# Side-chain swaps in a minibinder against the anti-sigma F factor antagonist

The target was the anti-sigma F factor antagonist from Eubacteriales.

Target sequence: MKYQVQENCLTIFLPGEIDHHNSEELRKESDHLIERNHIRYVIFDFKETDFMDSSGIGVIMGRYRKVYMLGGEICAVHVGERMKKILTMSGVTKIMQIYEEDN

Starting binder sequence: MKVKREFKKGGLSIFIEVEDFKGKAEASYSGKSPFSEEDPEKLFLAMFDLNQAVEFLQDNAPPDNEEAKRIIKGIKKARDIILYMLL

Co-folded model of the target and the binder:
């Protein structure tokens, strides 16, 4: 997984699949970067992502809570149609703005 | 850390009662109906609590604590079932 920090913004370049095999490492590394760099805004980049399970939903929810308490926000970019359906039906769009692919 | 959630309608059975590293986390779905009779918003909000519990246990429980391992496994199963009901 790749990460980019610019000022108080963390971009997470998500892999093709997010599941229980990689979610704990993703959580721990993102938490480290958020704390070390005083991150307020987290961008989840879904450009390469085709699948996500409840572990992936958990990562999103946890990062939301972490930055929300500091007045920050999360969003998702490059969201494909399949992933948009998963994110919408799971309910995470209530806490995360989604920007579809073509920007 | 303290989480208490219970859902018992139709074939859905989720019981979570956890304080710190102790408690019980059980979940099952018998599959008589593909539709949950629970309020989707209540299910979504429960996902937040369950995720907080998993993160707390993963970060704070001793690595050889078998009760914590069982609780984590049960909560993860509950999350999977809840997501299935929402999708």

Every structure and outcome here was computed, not measured in an assay.

## Phe44→Val

Phe44, in the binder's first helix, lay against the target's Met61, Gly91, Val92 and Lys94. The binder bearing valine here was predicted to stick far less well than the parent sequence. The variant could not be placed reliably on the target. Valine is nonpolar but short, and probably could not fill the space that the ring had occupied.

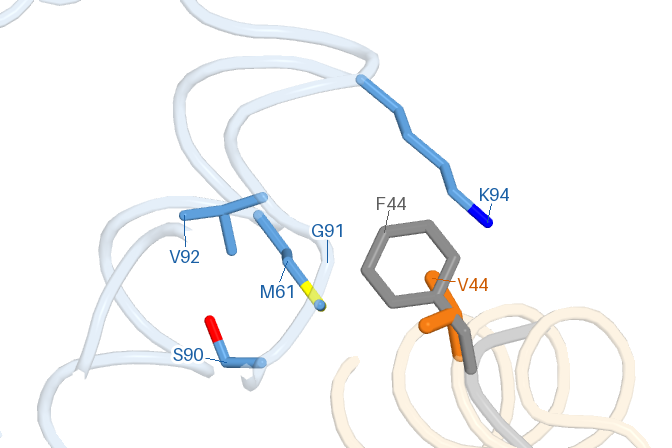
Phe44→Val, with the old side chain in gray, the new one in orange, and target residues Met61, Ser90, Gly91, Val92 and Lys94 in blue. In every panel, a dashed line is a polar contact in that particular model; the discussion ignores those that don't recur across predictions.

## Ile16→Leu

Ile16, in the binder's second strand, had no lasting contact with the target. Swapping in leucine left predicted binding about the same, and the parent sequence was retained. Leucine also stayed clear of the target. The target's Ile95 exchanged the binder's Phe48 for Phe44 as its partner, apparently with little consequence.

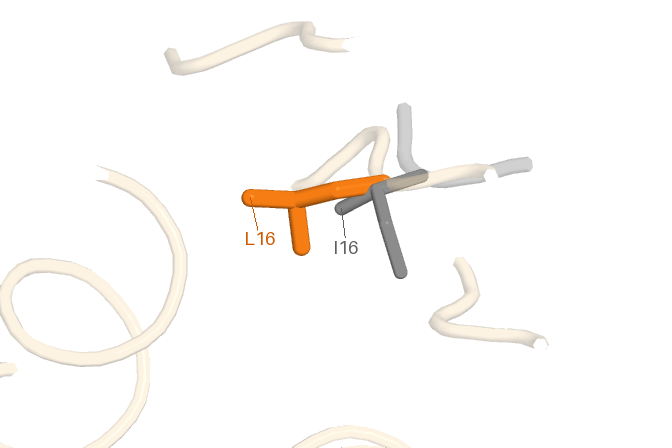
Ile16→Leu, with no target residue near enough to be drawn.

## Leu87→Ala

Leu87, in a loop at the end of the binder, rested on the target's Met89. Given alanine instead, the binder was expected to bind worse. No dependable arrangement of the complex emerged, but a lone methyl group plausibly offered the methionine too little nonpolar surface.

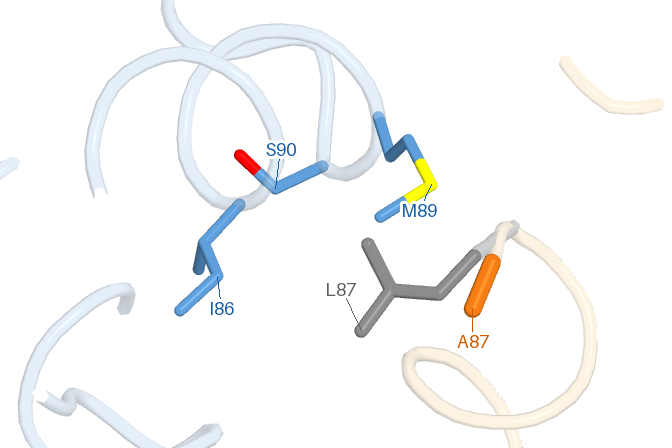
Leu87→Ala beside target residues Ile86, Met89 and Ser90.

## Glu55→Trp

Glu55, in the binder's first helix, leaned on the target's Arg27 and formed a salt bridge with its Arg63, although the like charge of its Asp31 was close by. Modelled binding moved sharply downward with tryptophan. The variant's position was uncertain. The swap removed a charge suited to the two arginines, and the bulky ring may also have been hard to accommodate.

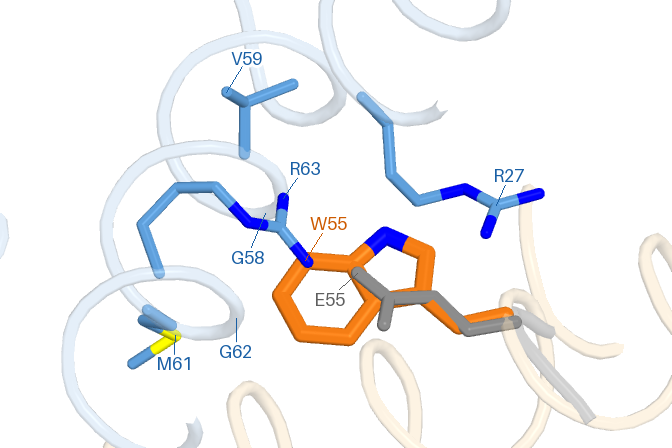
Glu55→Trp, overlaid on the parent's pose, with target residues including Arg27, Gly58, Gly62 and Arg63.

## Phe48→Ala

Phe48, one helical turn from Phe44 in the binder, covered the target's Met61, Tyr64 and Ile95. After the swap to alanine, predicted affinity was far lower. No trustworthy binding geometry was obtained. Removing the ring probably left much of this hydrophobic patch uncovered.

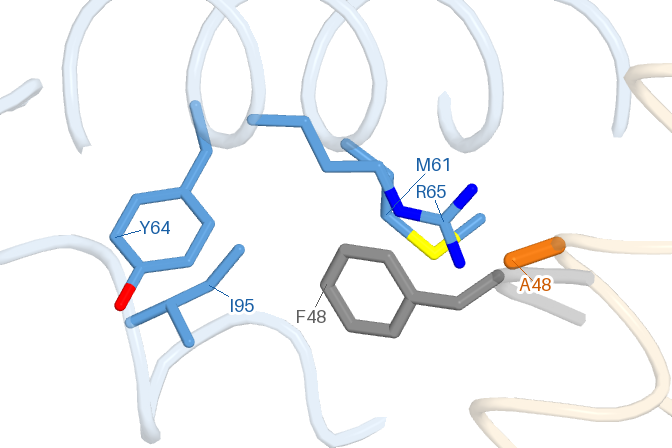
Phe48→Ala with target residues Met61, Tyr64, Arg65 and Ile95.

## Ile75→Ala

Ile75, in the binder's second helix, made no consistent contact with the target. The binder bearing alanine here was predicted to stick far better, and it became the parent sequence.

Ala75 did not engage the target either. The target's Ile95 again passed from the binder's Phe48 to Phe44, but that shift had also accompanied the neutral Ile16→Leu, so the contacts did not explain the gain. A smaller side chain may have let the binder's helices settle more favorably.

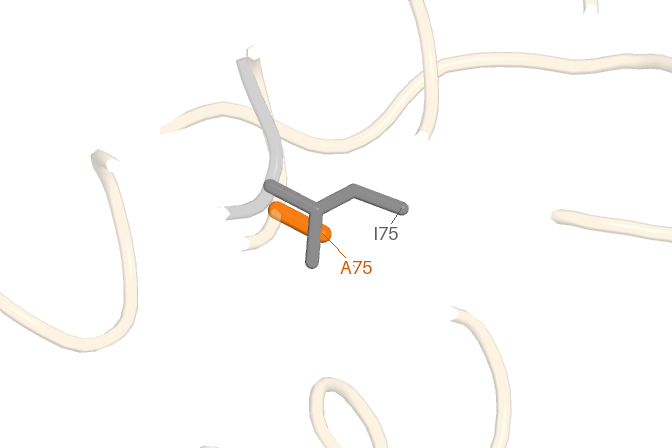
Ile75→Ala, with no target residue within drawing range.

## Leu87→Glu

The binder's terminal Leu87, which touched the target's Met89, was next replaced with glutamate. This swap left a much weaker binder in the prediction, with no well-defined placement on the target. A carboxylate is costly to withdraw from water and likely made a poor partner for methionine. Together with the alanine variant, this suggested a need for a sizeable nonpolar group.

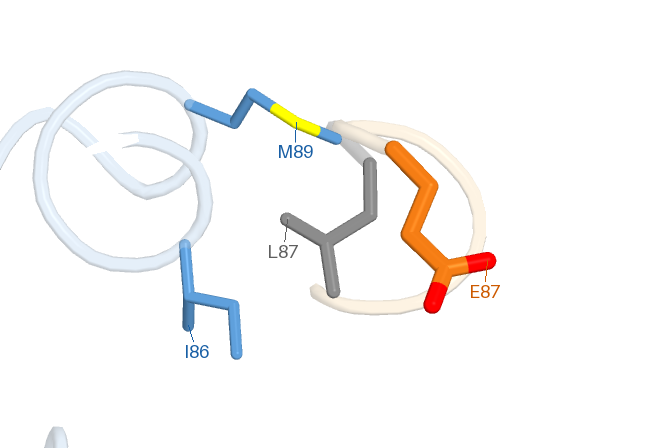
Leu87→Glu beside target residues Ile86 and Met89.

## Leu50→Ala

Leu50 sat in the binder's first helix without any persistent target contact. Given alanine there, the binder was expected to bind far better, and the swap joined Ala75 in the parent sequence. Ala50 gained no contact, and nothing at the interface accounted for the result. As at position 75, reduced bulk may have helped the binder present its binding face.

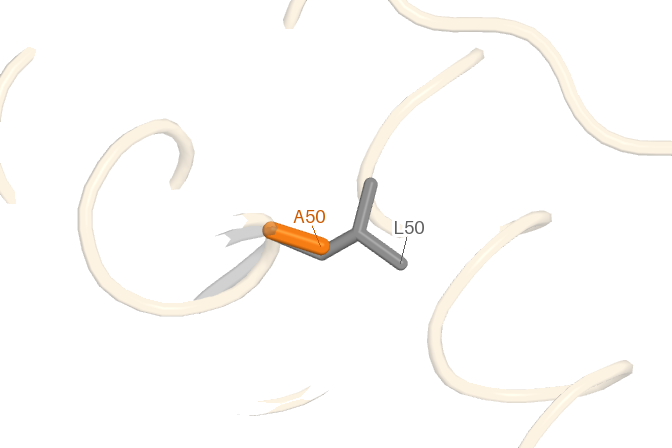
Leu50→Ala, with no target residue close enough to appear.

## Ala25→Val

Ala25, in the binder's third strand, had no regular partner on the target. With valine, modelled binding moved neither clearly up nor down, and the swap was not carried forward. Val25 likewise found no partner. The binder's Arg79 stopped resting on the target's Ser54, a loss that seemed to matter little.

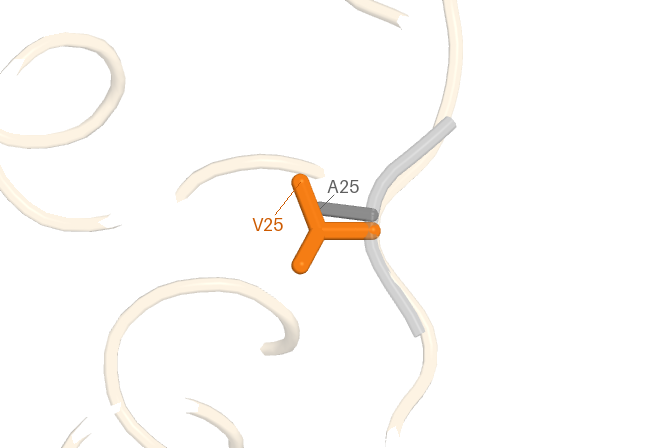
Ala25→Val, with no target residue near enough to show.

## Met47→Gln

Met47, in the binder's first helix, nestled against the target's Ile57 and Met61. After the swap to glutamine, computed affinity was far lower. Gln47 kept the contact with Met61 but lost Ile57, and the binder's Arg79 came away from the target's Ser54. Glutamine is roughly as long as methionine, so the likelier problem was its polar amide on a nonpolar surface.

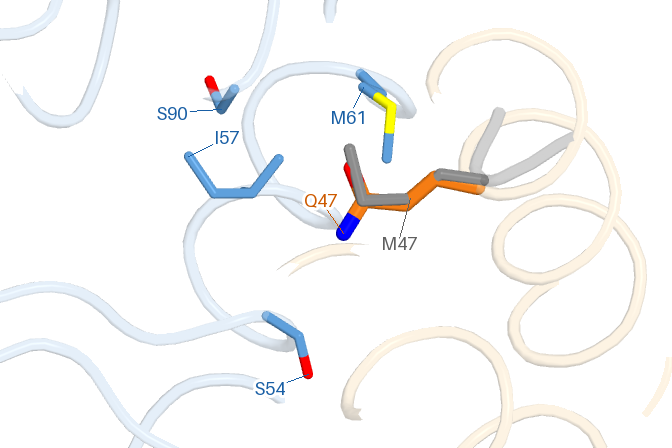
Met47→Gln with target residues Ser54, Ile57, Met61 and Ser90.

## Asp59→Pro

Asp59, in the binder's first helix, formed a salt bridge with the target's Arg27 while lying near its similarly charged Asp31. The binder bearing proline was predicted to stick far less well than the parent sequence. Pro59 still touched Arg27 but could not pair with its charge, and the binder's Gln58 lost its hydrogen bond to the same arginine. Both losses probably contributed, and proline, which lacks a backbone amide hydrogen, may also have distorted the helix.

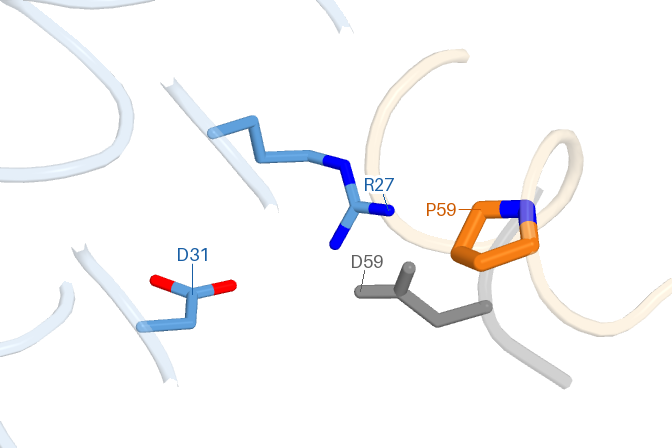
Asp59→Pro beside target residues Arg27 and Asp31.

## Phe48→Ile

In the parent sequence at this stage, the binder's Phe48 lay across the target's Met61, Tyr64 and Arg65. Swapping in isoleucine weakened predicted binding. Ile48 only grazed Met61. Hydrophobicity alone seemed insufficient, as this shorter, β-branched side chain apparently lacked the reach to span the patch.

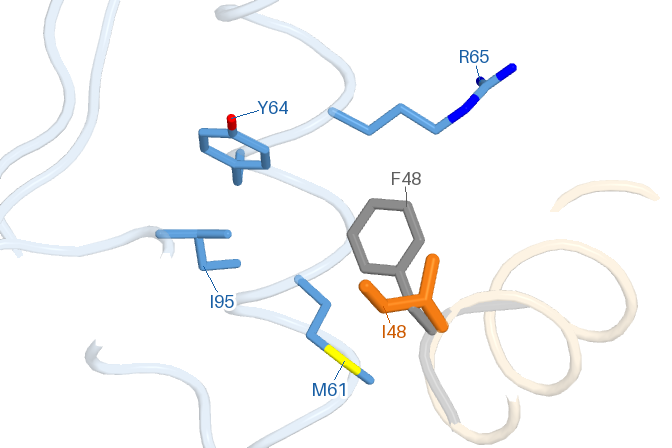
Phe48→Ile with target residues Met61, Tyr64, Arg65 and Ile95.

## Phe44→Asn

The binder's Phe44 now sat among the target's Met61, Gly91, Val92 and Ile95. Given asparagine in its place, the binder was expected to bind far worse.

Asn44 merely brushed the target's Ser90, Gly91 and Lys94. The binder's Met47 and Leu83 both lost the target's Ile57, and its Arg79 lost the target's Ser54, although its Gln58 gained packing against the target's Arg27. Taken with the valine variant, this suggested that a large nonpolar group at position 44 helped to seat its neighbors as well.

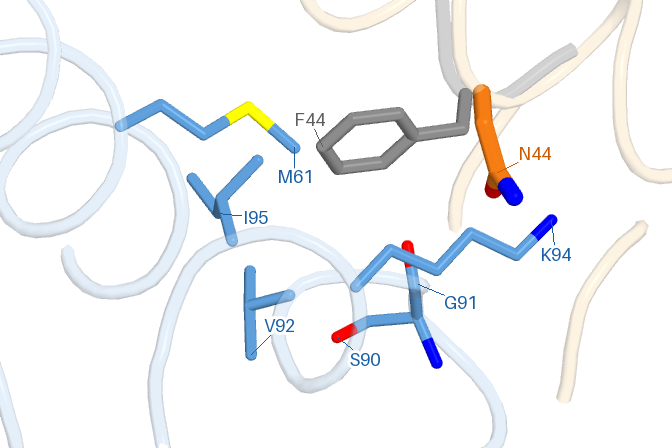
Phe44→Asn with target residues Met61, Ser90, Gly91, Val92, Lys94 and Ile95.

## Leu83→Thr

Leu83, in the binder's second helix, fitted against the target's Asp53, Ser54, Ile57 and Ser90. With threonine, modelled binding moved steeply downward. Thr83 retained only Ser54, while the binder's Asn51 and Arg79 lost their packing against the target's Met61 and Ser54, respectively. Threonine was probably too short and polar to bridge these residues, and it is also less suited to a helix.

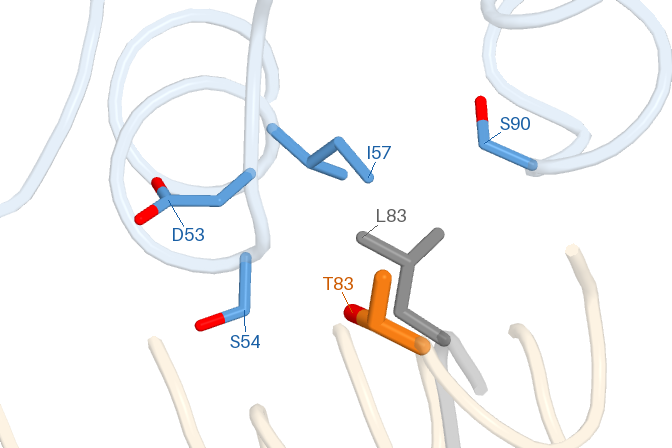
Leu83→Thr with target residues Asp53, Ser54, Ile57 and Ser90.

## Asp80→Gln

Asp80, in the binder's second helix, made a hydrogen bond to the target's Ser54. After the swap to glutamine, predicted affinity was far lower. The complex was too uncertain for new contacts to be assigned. Glutamine can also form hydrogen bonds, so the site may have depended on aspartate's shorter reach or its negative charge.

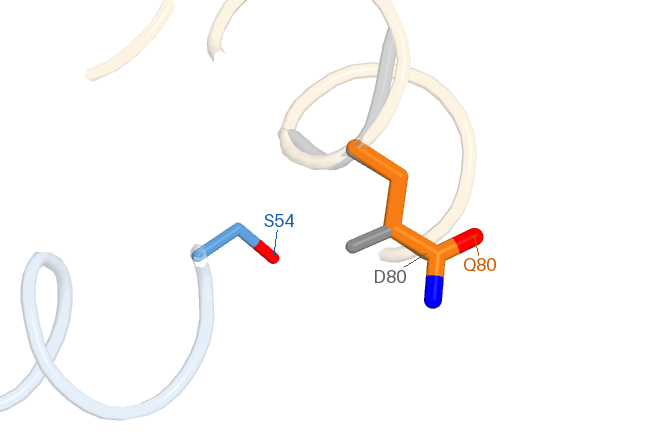
Asp80→Gln, overlaid on the parent's pose, beside target residue Ser54.

## Pro40→Arg

Pro40, early in the binder's first helix, had no sustained contact with the target. The binder bearing arginine here was predicted to stick better, and it became the parent sequence. Arg40 formed a hydrogen bond to the backbone of the target's Met89. Its long side chain probably helped by reaching a carbonyl oxygen at the edge of the site, although removing proline may have contributed too.

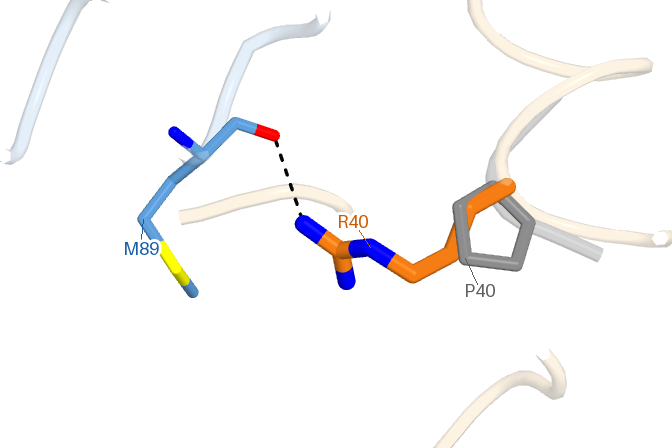
Pro40→Arg beside target residue Met89.

## Phe48→Met

The binder's Phe48 still contacted the target's Met61, Tyr64 and Arg65. Swapping in methionine left an about equally good binder by prediction, and phenylalanine was kept. Met48 reached both Met61 and Tyr64, and the binder's Arg79 gained a hydrogen bond to the backbone of the target's Ser54. Set beside the alanine and isoleucine variants, this implied that nonpolar reach mattered more here than aromaticity.

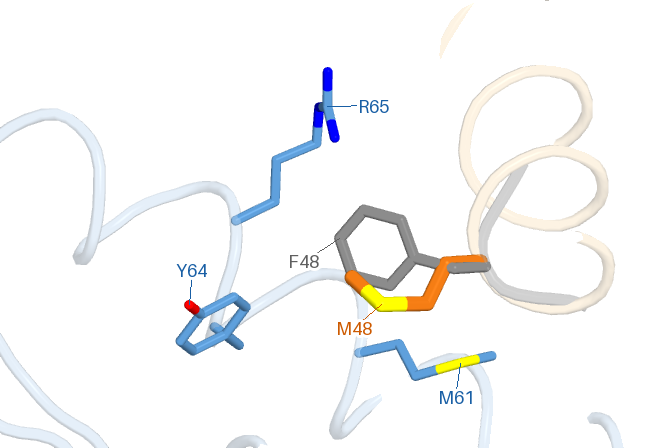
Phe48→Met with target residues Met61, Tyr64 and Arg65.

## The final design and the target's preferences

The best design overall combined Pro40→Arg, Leu50→Ala and Ile75→Ala. It was predicted to bind far better than the starting sequence, and its interface was modelled with confidence.

Final binder sequence: MKVKREFKKGGLSIFIEVEDFKGKAEASYSGKSPFSEEDREKLFLAMFDANQAVEFLQDNAPPDNEEAKRIIKGAKKARDIILYMLL

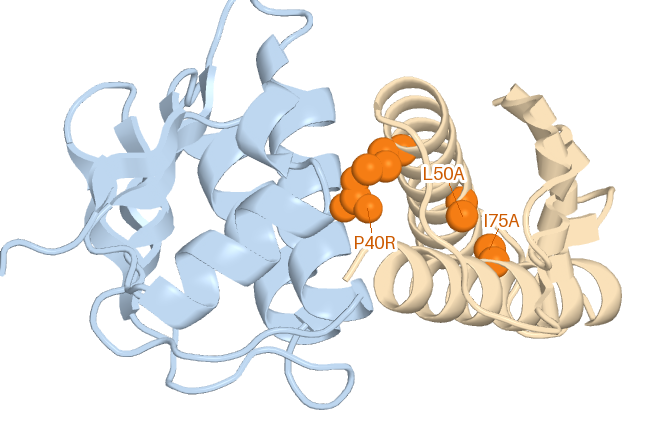
The whole final complex, with the target in pale blue, the binder in pale orange, and the side chains that differ from the start as orange spheres.

The predictions favored a binder that covered the target's hydrophobic surface around Ile57, Met61, Tyr64, Met89 and Val92 with large nonpolar side chains. On the binder, this meant phenylalanine at 44, methionine at 47, phenylalanine or methionine at 48, and leucine at 83 and 87.

Around that core, they favored matched polar partners. The binder's Glu55 and Asp59 paired with the target's Arg63 and Arg27, respectively, its Asp80 with the target's Ser54, and its Arg40 with the target's backbone at Met89. Alanine was preferred to the original bulky residues at binder positions 50 and 75, for reasons the contacts did not reveal.

The changes to avoid, by these predictions, were shortening the nonpolar contact residues, making them polar or charged, and trading the acidic contact residues for a bulky ring, a neutral amide or proline.